The site on this target, a GIY-YIG domain-containing protein from an Acidobacteriota bacterium, posed a problem of mixed chemistry. Its strands and an adjoining helix placed nonpolar side chains among acidic and basic ones, so a binder had to cover hydrophobic surface while leaving polar groups with water or a partner.

Target sequence: MFFCYILECSDGSYYVGVSDDPGRRLREHNKGKGSDWTAARRPVKLVWAEQRPTLSSARQRENQIKRWGHRKKRALVGDSPRLRSGQAAAQSA

Starting nanobody (VHH): QVQLQESGGGLVQPGGSLRLSCTASESILSFLMVGWYRQISGKERELVARIMIGNGNTDYSDSVKGRFTITRDNTKNTVYLQMNSLKRGDTAVYYCNAIARRRGSLEDIWGQGTQVTVSS

Residues were numbered sequentially along each chain, not by an antibody scheme. All structures and outcomes were computational predictions, and none was measured in a laboratory.

In the starting design, binder L106 in CDR3 formed a backbone-to-backbone hydrogen bond with target L46 and lay along the strand from L46 to A49. CDR1 residue M33 rested on target F3 and P22, while CDR2 residues M52 and D59 met target M1. Binder Y37 and R50 hydrogen-bonded to target D21 and the D20 backbone, respectively. Each trial was built on, and compared with, the best design so far, termed the incumbent.

## Trial 1: M52L

M52L in CDR2 was predicted to be neutral. Leucine kept methionine's contacts with target M1, F3 and Q51 and added L83, while binder L32 and R101 gained contacts with target L83 and P81, respectively. Either nonpolar side chain apparently suited this patch, but the extra contacts brought no clear benefit, and the starting design remained the incumbent.

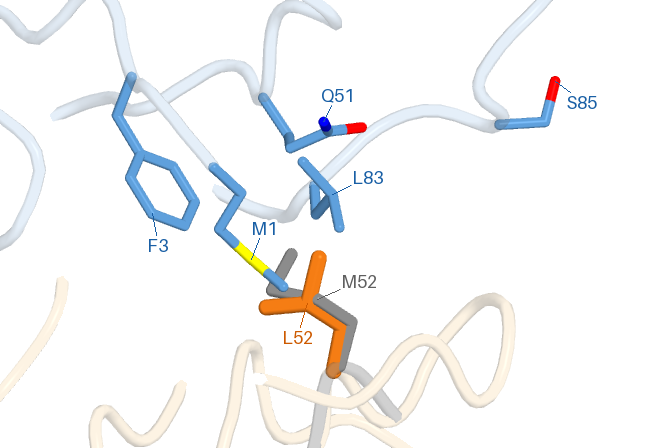
M52L beside target M1, F3, Q51 and L83, with the old side chain gray, the new one orange and target residues blue. Here and below, any dashes link polar atoms that lie close in one sampled model; some don't hold up in repeat predictions, and the text doesn't count them.

## Trial 2: R50V and S105R

With R50V in CDR2 and S105R in CDR3, predicted affinity fell sharply. R50 had hydrogen-bonded to the target D20 backbone, and S105 had grazed target L46 and V47; the variant could not be placed reliably. Valine's side chain cannot make that bond, and arginine may have been unwelcome near target K45, but the two effects were not separated.

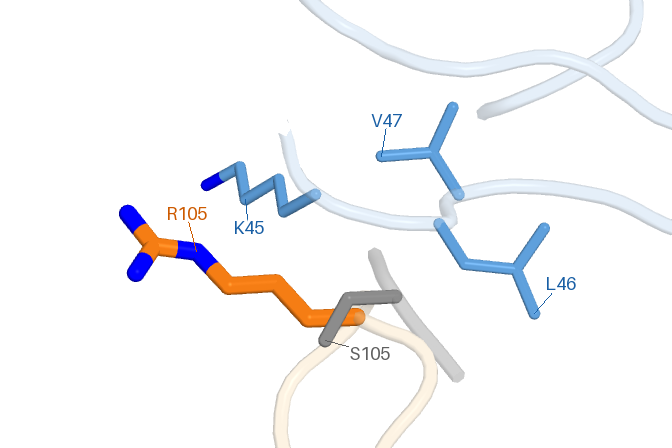
S105R near target K45, L46 and V47, with the variant laid onto the earlier design's pose.

## Trial 3: N55S and D59T

The CDR2 pair N55S and D59T was predicted to be strongly deleterious. N55 had lightly touched target Q51, and D59 had rested against target M1. No dependable binding geometry emerged afterward, and these modest contacts did not explain so large a loss.

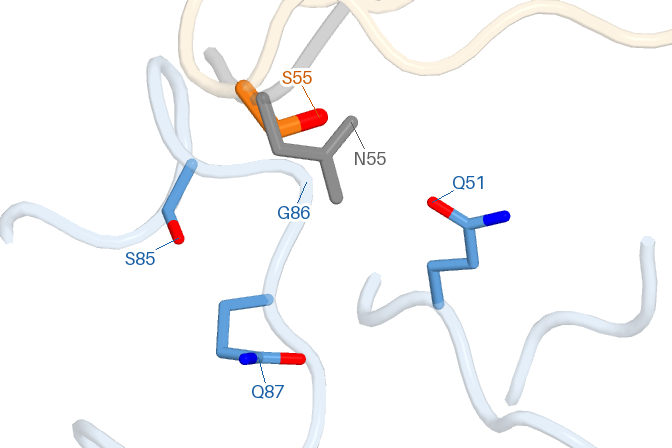
N55S with target Q51, S85, G86 and Q87.

## Trial 4: L106I

Computed binding went down with L106I in CDR3. Leucine had covered target L46 through A49 and paired its backbone with L46, whereas the isoleucine variant's placement was uncertain. Isoleucine is the same size but branches closer to the backbone, which may have hindered a close fit along the strand.

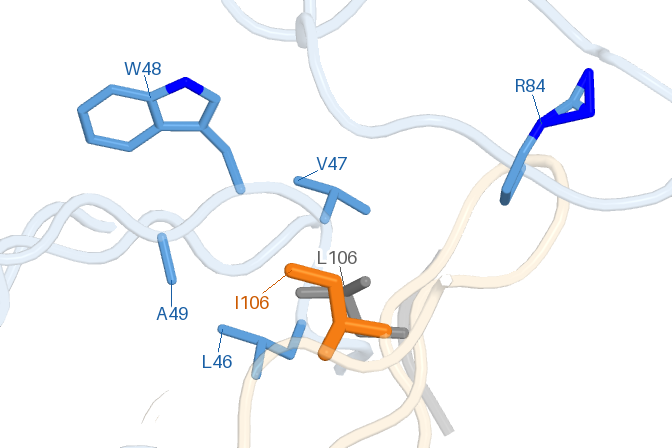
L106I beside target L46, V47, W48 and A49.

## Trial 5: N57R and D59Q

Together, N57R and D59Q in CDR2 were expected to reduce affinity. Arginine, like asparagine, only brushed target M1 and Q51, and glutamine retained aspartate's contact with M1. The contacts therefore offered no explanation, although the loop's shift toward positive charge may have mattered.

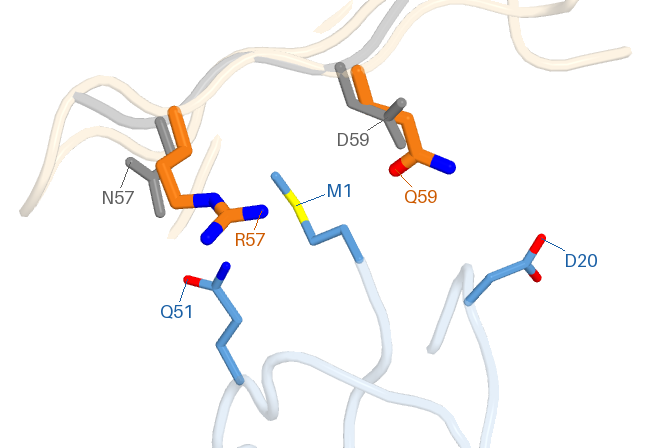
N57R and D59Q near target M1, D20 and Q51.

## Trial 6: G54M and D59F

Combining G54M and D59F in CDR2 sent computed binding steeply down. G54 had made no persistent target contact, D59 had leaned on target M1, and the variant had no well-defined orientation. Losing a flexible glycine or adding hydrophobic bulk could have disturbed the loop, but neither change was tested alone.

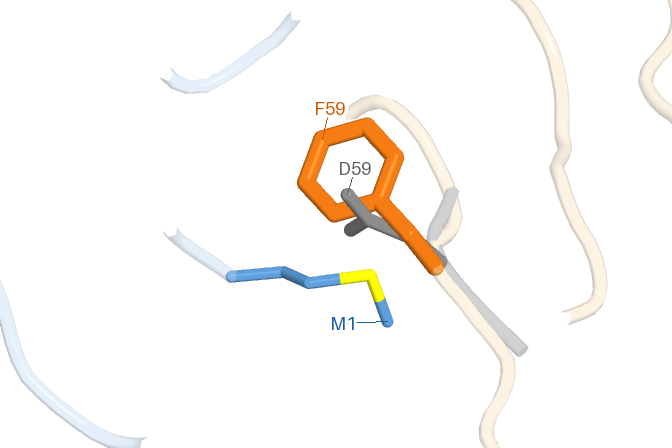
D59F next to target M1.

## Trial 7: L32F and S105T

With L32F in CDR1 and S105T in CDR3, predicted affinity rose. Leucine had scarcely reached target A49, whereas phenylalanine settled against both F3 and A49. Threonine kept serine's glancing contacts with target L46 and V47 and also brushed K45, while binder M33 lost contact with target P22. An aromatic ring spanning two nonpolar residues was a plausible source of the gain, though this trial did not isolate it. Both changes were carried forward in the new incumbent.

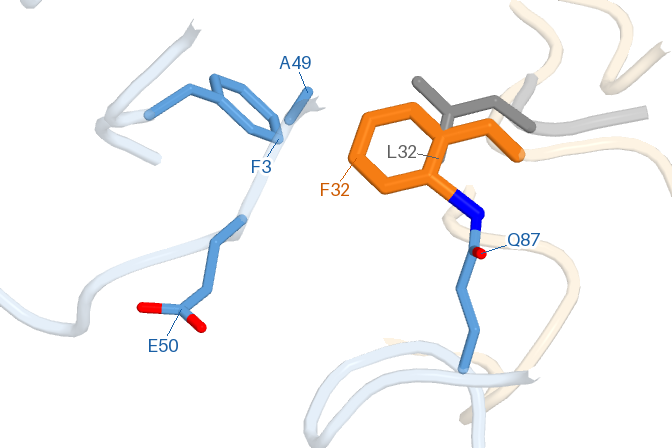
L32F with target F3, A49, E50 and Q87.

## Trial 8: L29H

L29H in CDR1 left computed binding essentially unchanged. Neither leucine nor histidine engaged the target consistently, which probably explained the tolerance of a more polar side chain. The change was not retained.

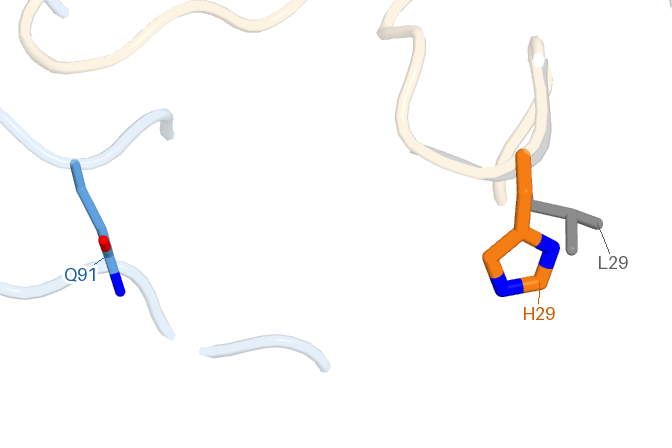
L29H shown with target Q91.

## Trial 9: F32R

F32R in CDR1 was expected to reduce affinity greatly. Without the ring that had lain on target F3 and A49, the nanobody could not be positioned with confidence. Arginine's charged tip is costly to remove from water and was probably a poor match for this nonpolar patch.

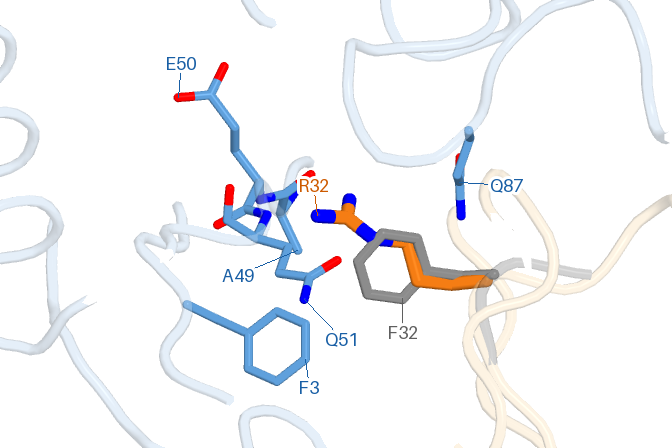
F32R near target F3, A49, E50 and Q51, with the variant superimposed on the earlier design's pose.

## Trial 10: F32I

F32I caused a large fall in predicted affinity. Phenylalanine had reached target F3 and A49, but isoleucine held no lasting contact with the target. Hydrophobicity alone thus seemed insufficient at this CDR1 position, and the ring's reach and flat face probably counted as well.

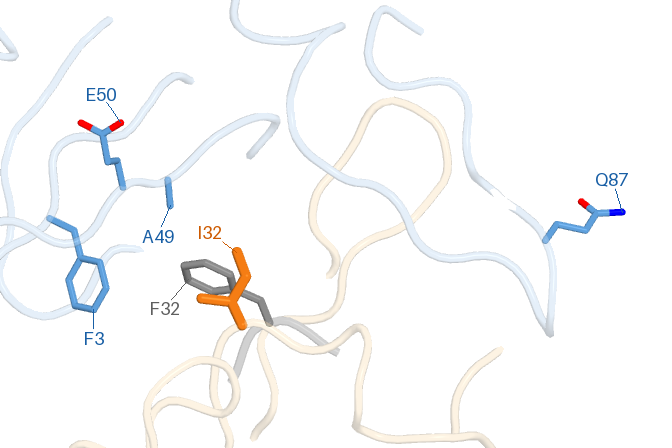
F32I with target F3, A49, E50 and Q87.

## Trial 11: R50G and D59N

When R50G was paired with D59N in CDR2, computed binding went far down. The original residues had supplied a hydrogen bond to the target D20 backbone and a contact with target M1, respectively; the variant yielded no trustworthy arrangement. As in trial 2, losing arginine's bond was a reasonable explanation, but a second change again prevented firm attribution.

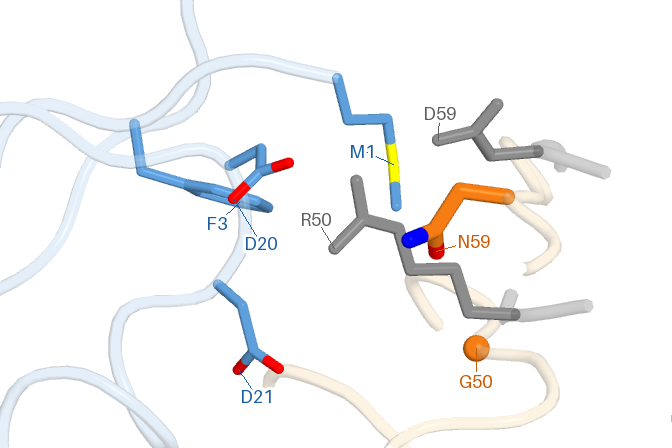
R50G and D59N with target M1, F3, D20 and D21.

## Trial 12: F32N and I99Y

F32N in CDR1 with I99Y in CDR3 was predicted to be highly deleterious. Residue 32 left target F3 and A49 for L83. Where isoleucine had skimmed target G23 and L46, tyrosine pressed against both and hydrogen-bonded to the G23 backbone. The nanobody shifted, and its L106 exchanged target A49 for P81, R82 and L83. The new contacts apparently failed to offset the loss of the phenylalanine ring, although tyrosine's own effect remained unknown.

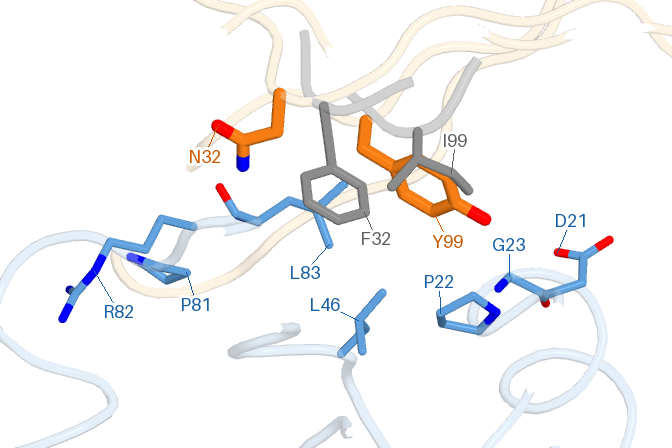
F32N and I99Y with target G23, L46, P81, R82 and L83.

## Trial 13: L29R and N57S

Predicted affinity held about level with L29R in CDR1 and N57S in CDR2. Residue 29 still had no stable target partner, and serine preserved asparagine's faint contacts with target M1 and Q51. Both positions appeared peripheral in this pose, and neither change was kept.

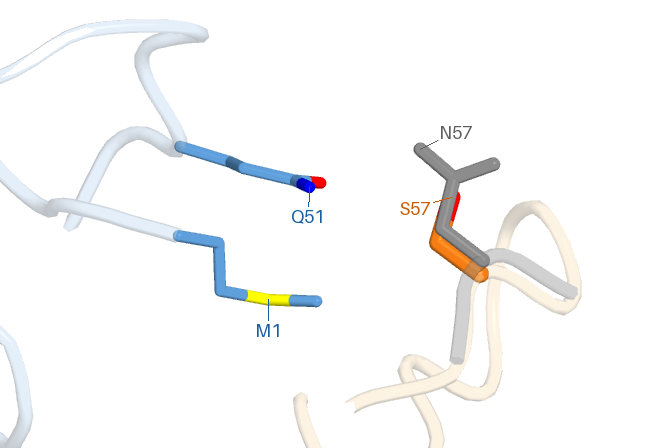
N57S beside target M1 and Q51.

## Trial 14: L29M and I99M

The combination of L29M in CDR1 and I99M in CDR3 was predicted to be neutral. Residue 29 remained disengaged, while M99 sat more firmly on target G23 and L46 than isoleucine had. However, binder framework residue W110 lost its contact with target R27, so a gain and a loss may have cancelled. The incumbent stood.

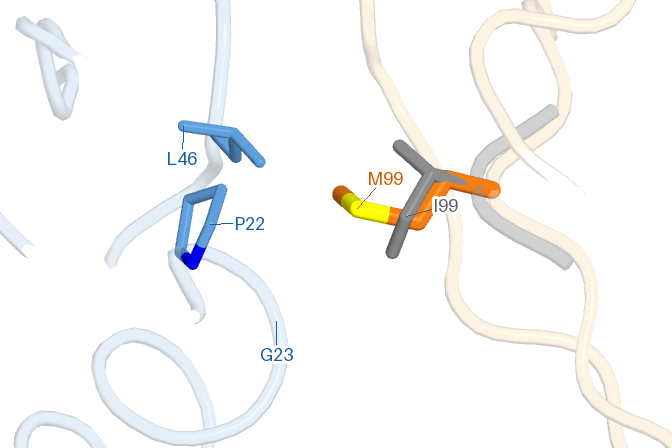
I99M near target P22, G23 and L46.

## Trial 15: L29I and L106G

Predicted affinity fell markedly with L29I in CDR1 and L106G in CDR3. L29 had lacked a regular target contact, whereas L106 had paired with the target L46 backbone and covered L46, W48 and A49. The variant's position on the target was unresolved. Because residue 29 had tolerated other replacements, L106G was the likelier cause, as glycine removes the nonpolar side chain and loosens the backbone.

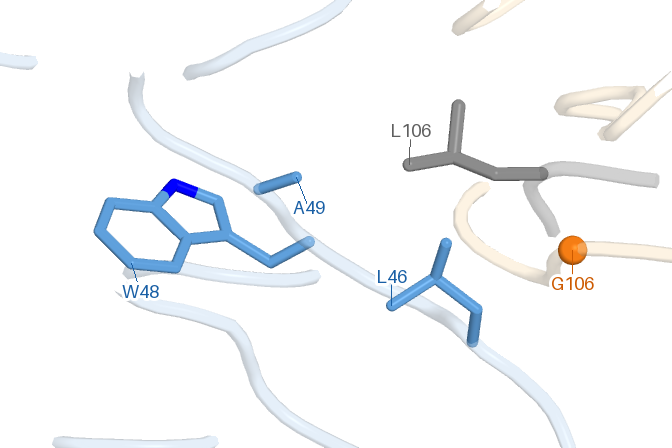
L106G beside target L46, W48 and A49.

## Trial 16: I99L

I99L in CDR3 was expected to enhance affinity. Leucine nestled against target G23 and L46, which isoleucine had only grazed; the nanobody shifted, and its L106 lost contact with target A49. Branching farther from the backbone may have let leucine fill the space beside the target glycine. Methionine had reached the same residues without a predicted gain, but unlike that variant, this one preserved the contact of binder W110 with target R27, a possible reason for the difference. The change was retained.

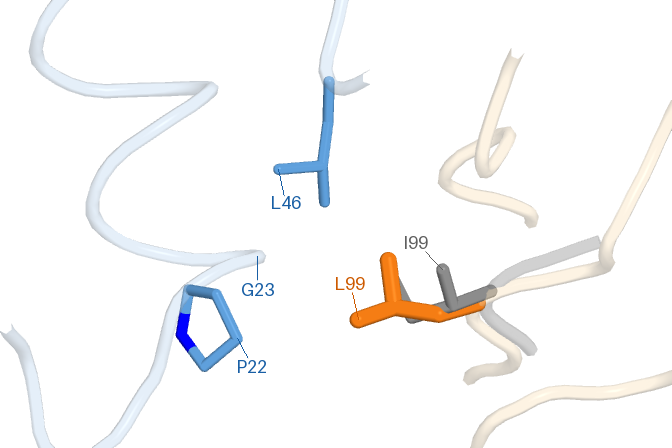
I99L near target P22, G23 and L46.

## Final design and site preferences

The best design carried L32F, I99L and S105T. Its predicted affinity was far above that of the starting nanobody, and its modelled interface was of moderate confidence.

Final sequence: QVQLQESGGGLVQPGGSLRLSCTASESILSFFMVGWYRQISGKERELVARIMIGNGNTDYSDSVKGRFTITRDNTKNTVYLQMNSLKRGDTAVYYCNALARRRGTLEDIWGQGTQVTVSS

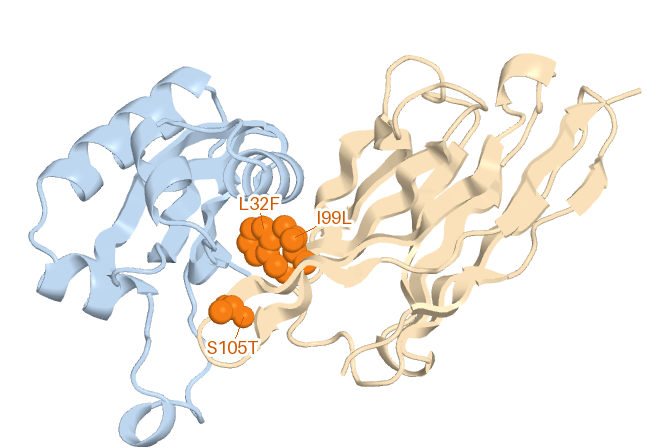
The final complex, with the target pale blue, the binder pale orange and the side chains changed by L32F, I99L and S105T as orange spheres.

The predictions favored nonpolar side chains of particular shapes: an aromatic ring at binder position 32 against target F3 and A49, leucine at 99 against G23 and L46, and leucine at 106 with its backbone paired to L46. Binder M33 and M52 added cover over target F3, and leucine served about equally at 52.

Around this core, the favored design kept hydrogen bonds from binder Y37 to target D21 and from binder R50 to the target D20 backbone. Binder N57 hydrogen-bonded to target Q51, binder T105 rested on target K45, and target R27 formed a salt bridge with binder D108 while lying against binder W110. None of these was tested in isolation.

The predictions disfavored arginine at binder position 32, isoleucine at 32 or 106, and probably glycine at 106. They also argued for keeping binder R50 and D59, since every variant replacing either lost computed binding, though always alongside another change. Position 29, which made no sustained contact, accepted varied chemistry but offered no predicted gain.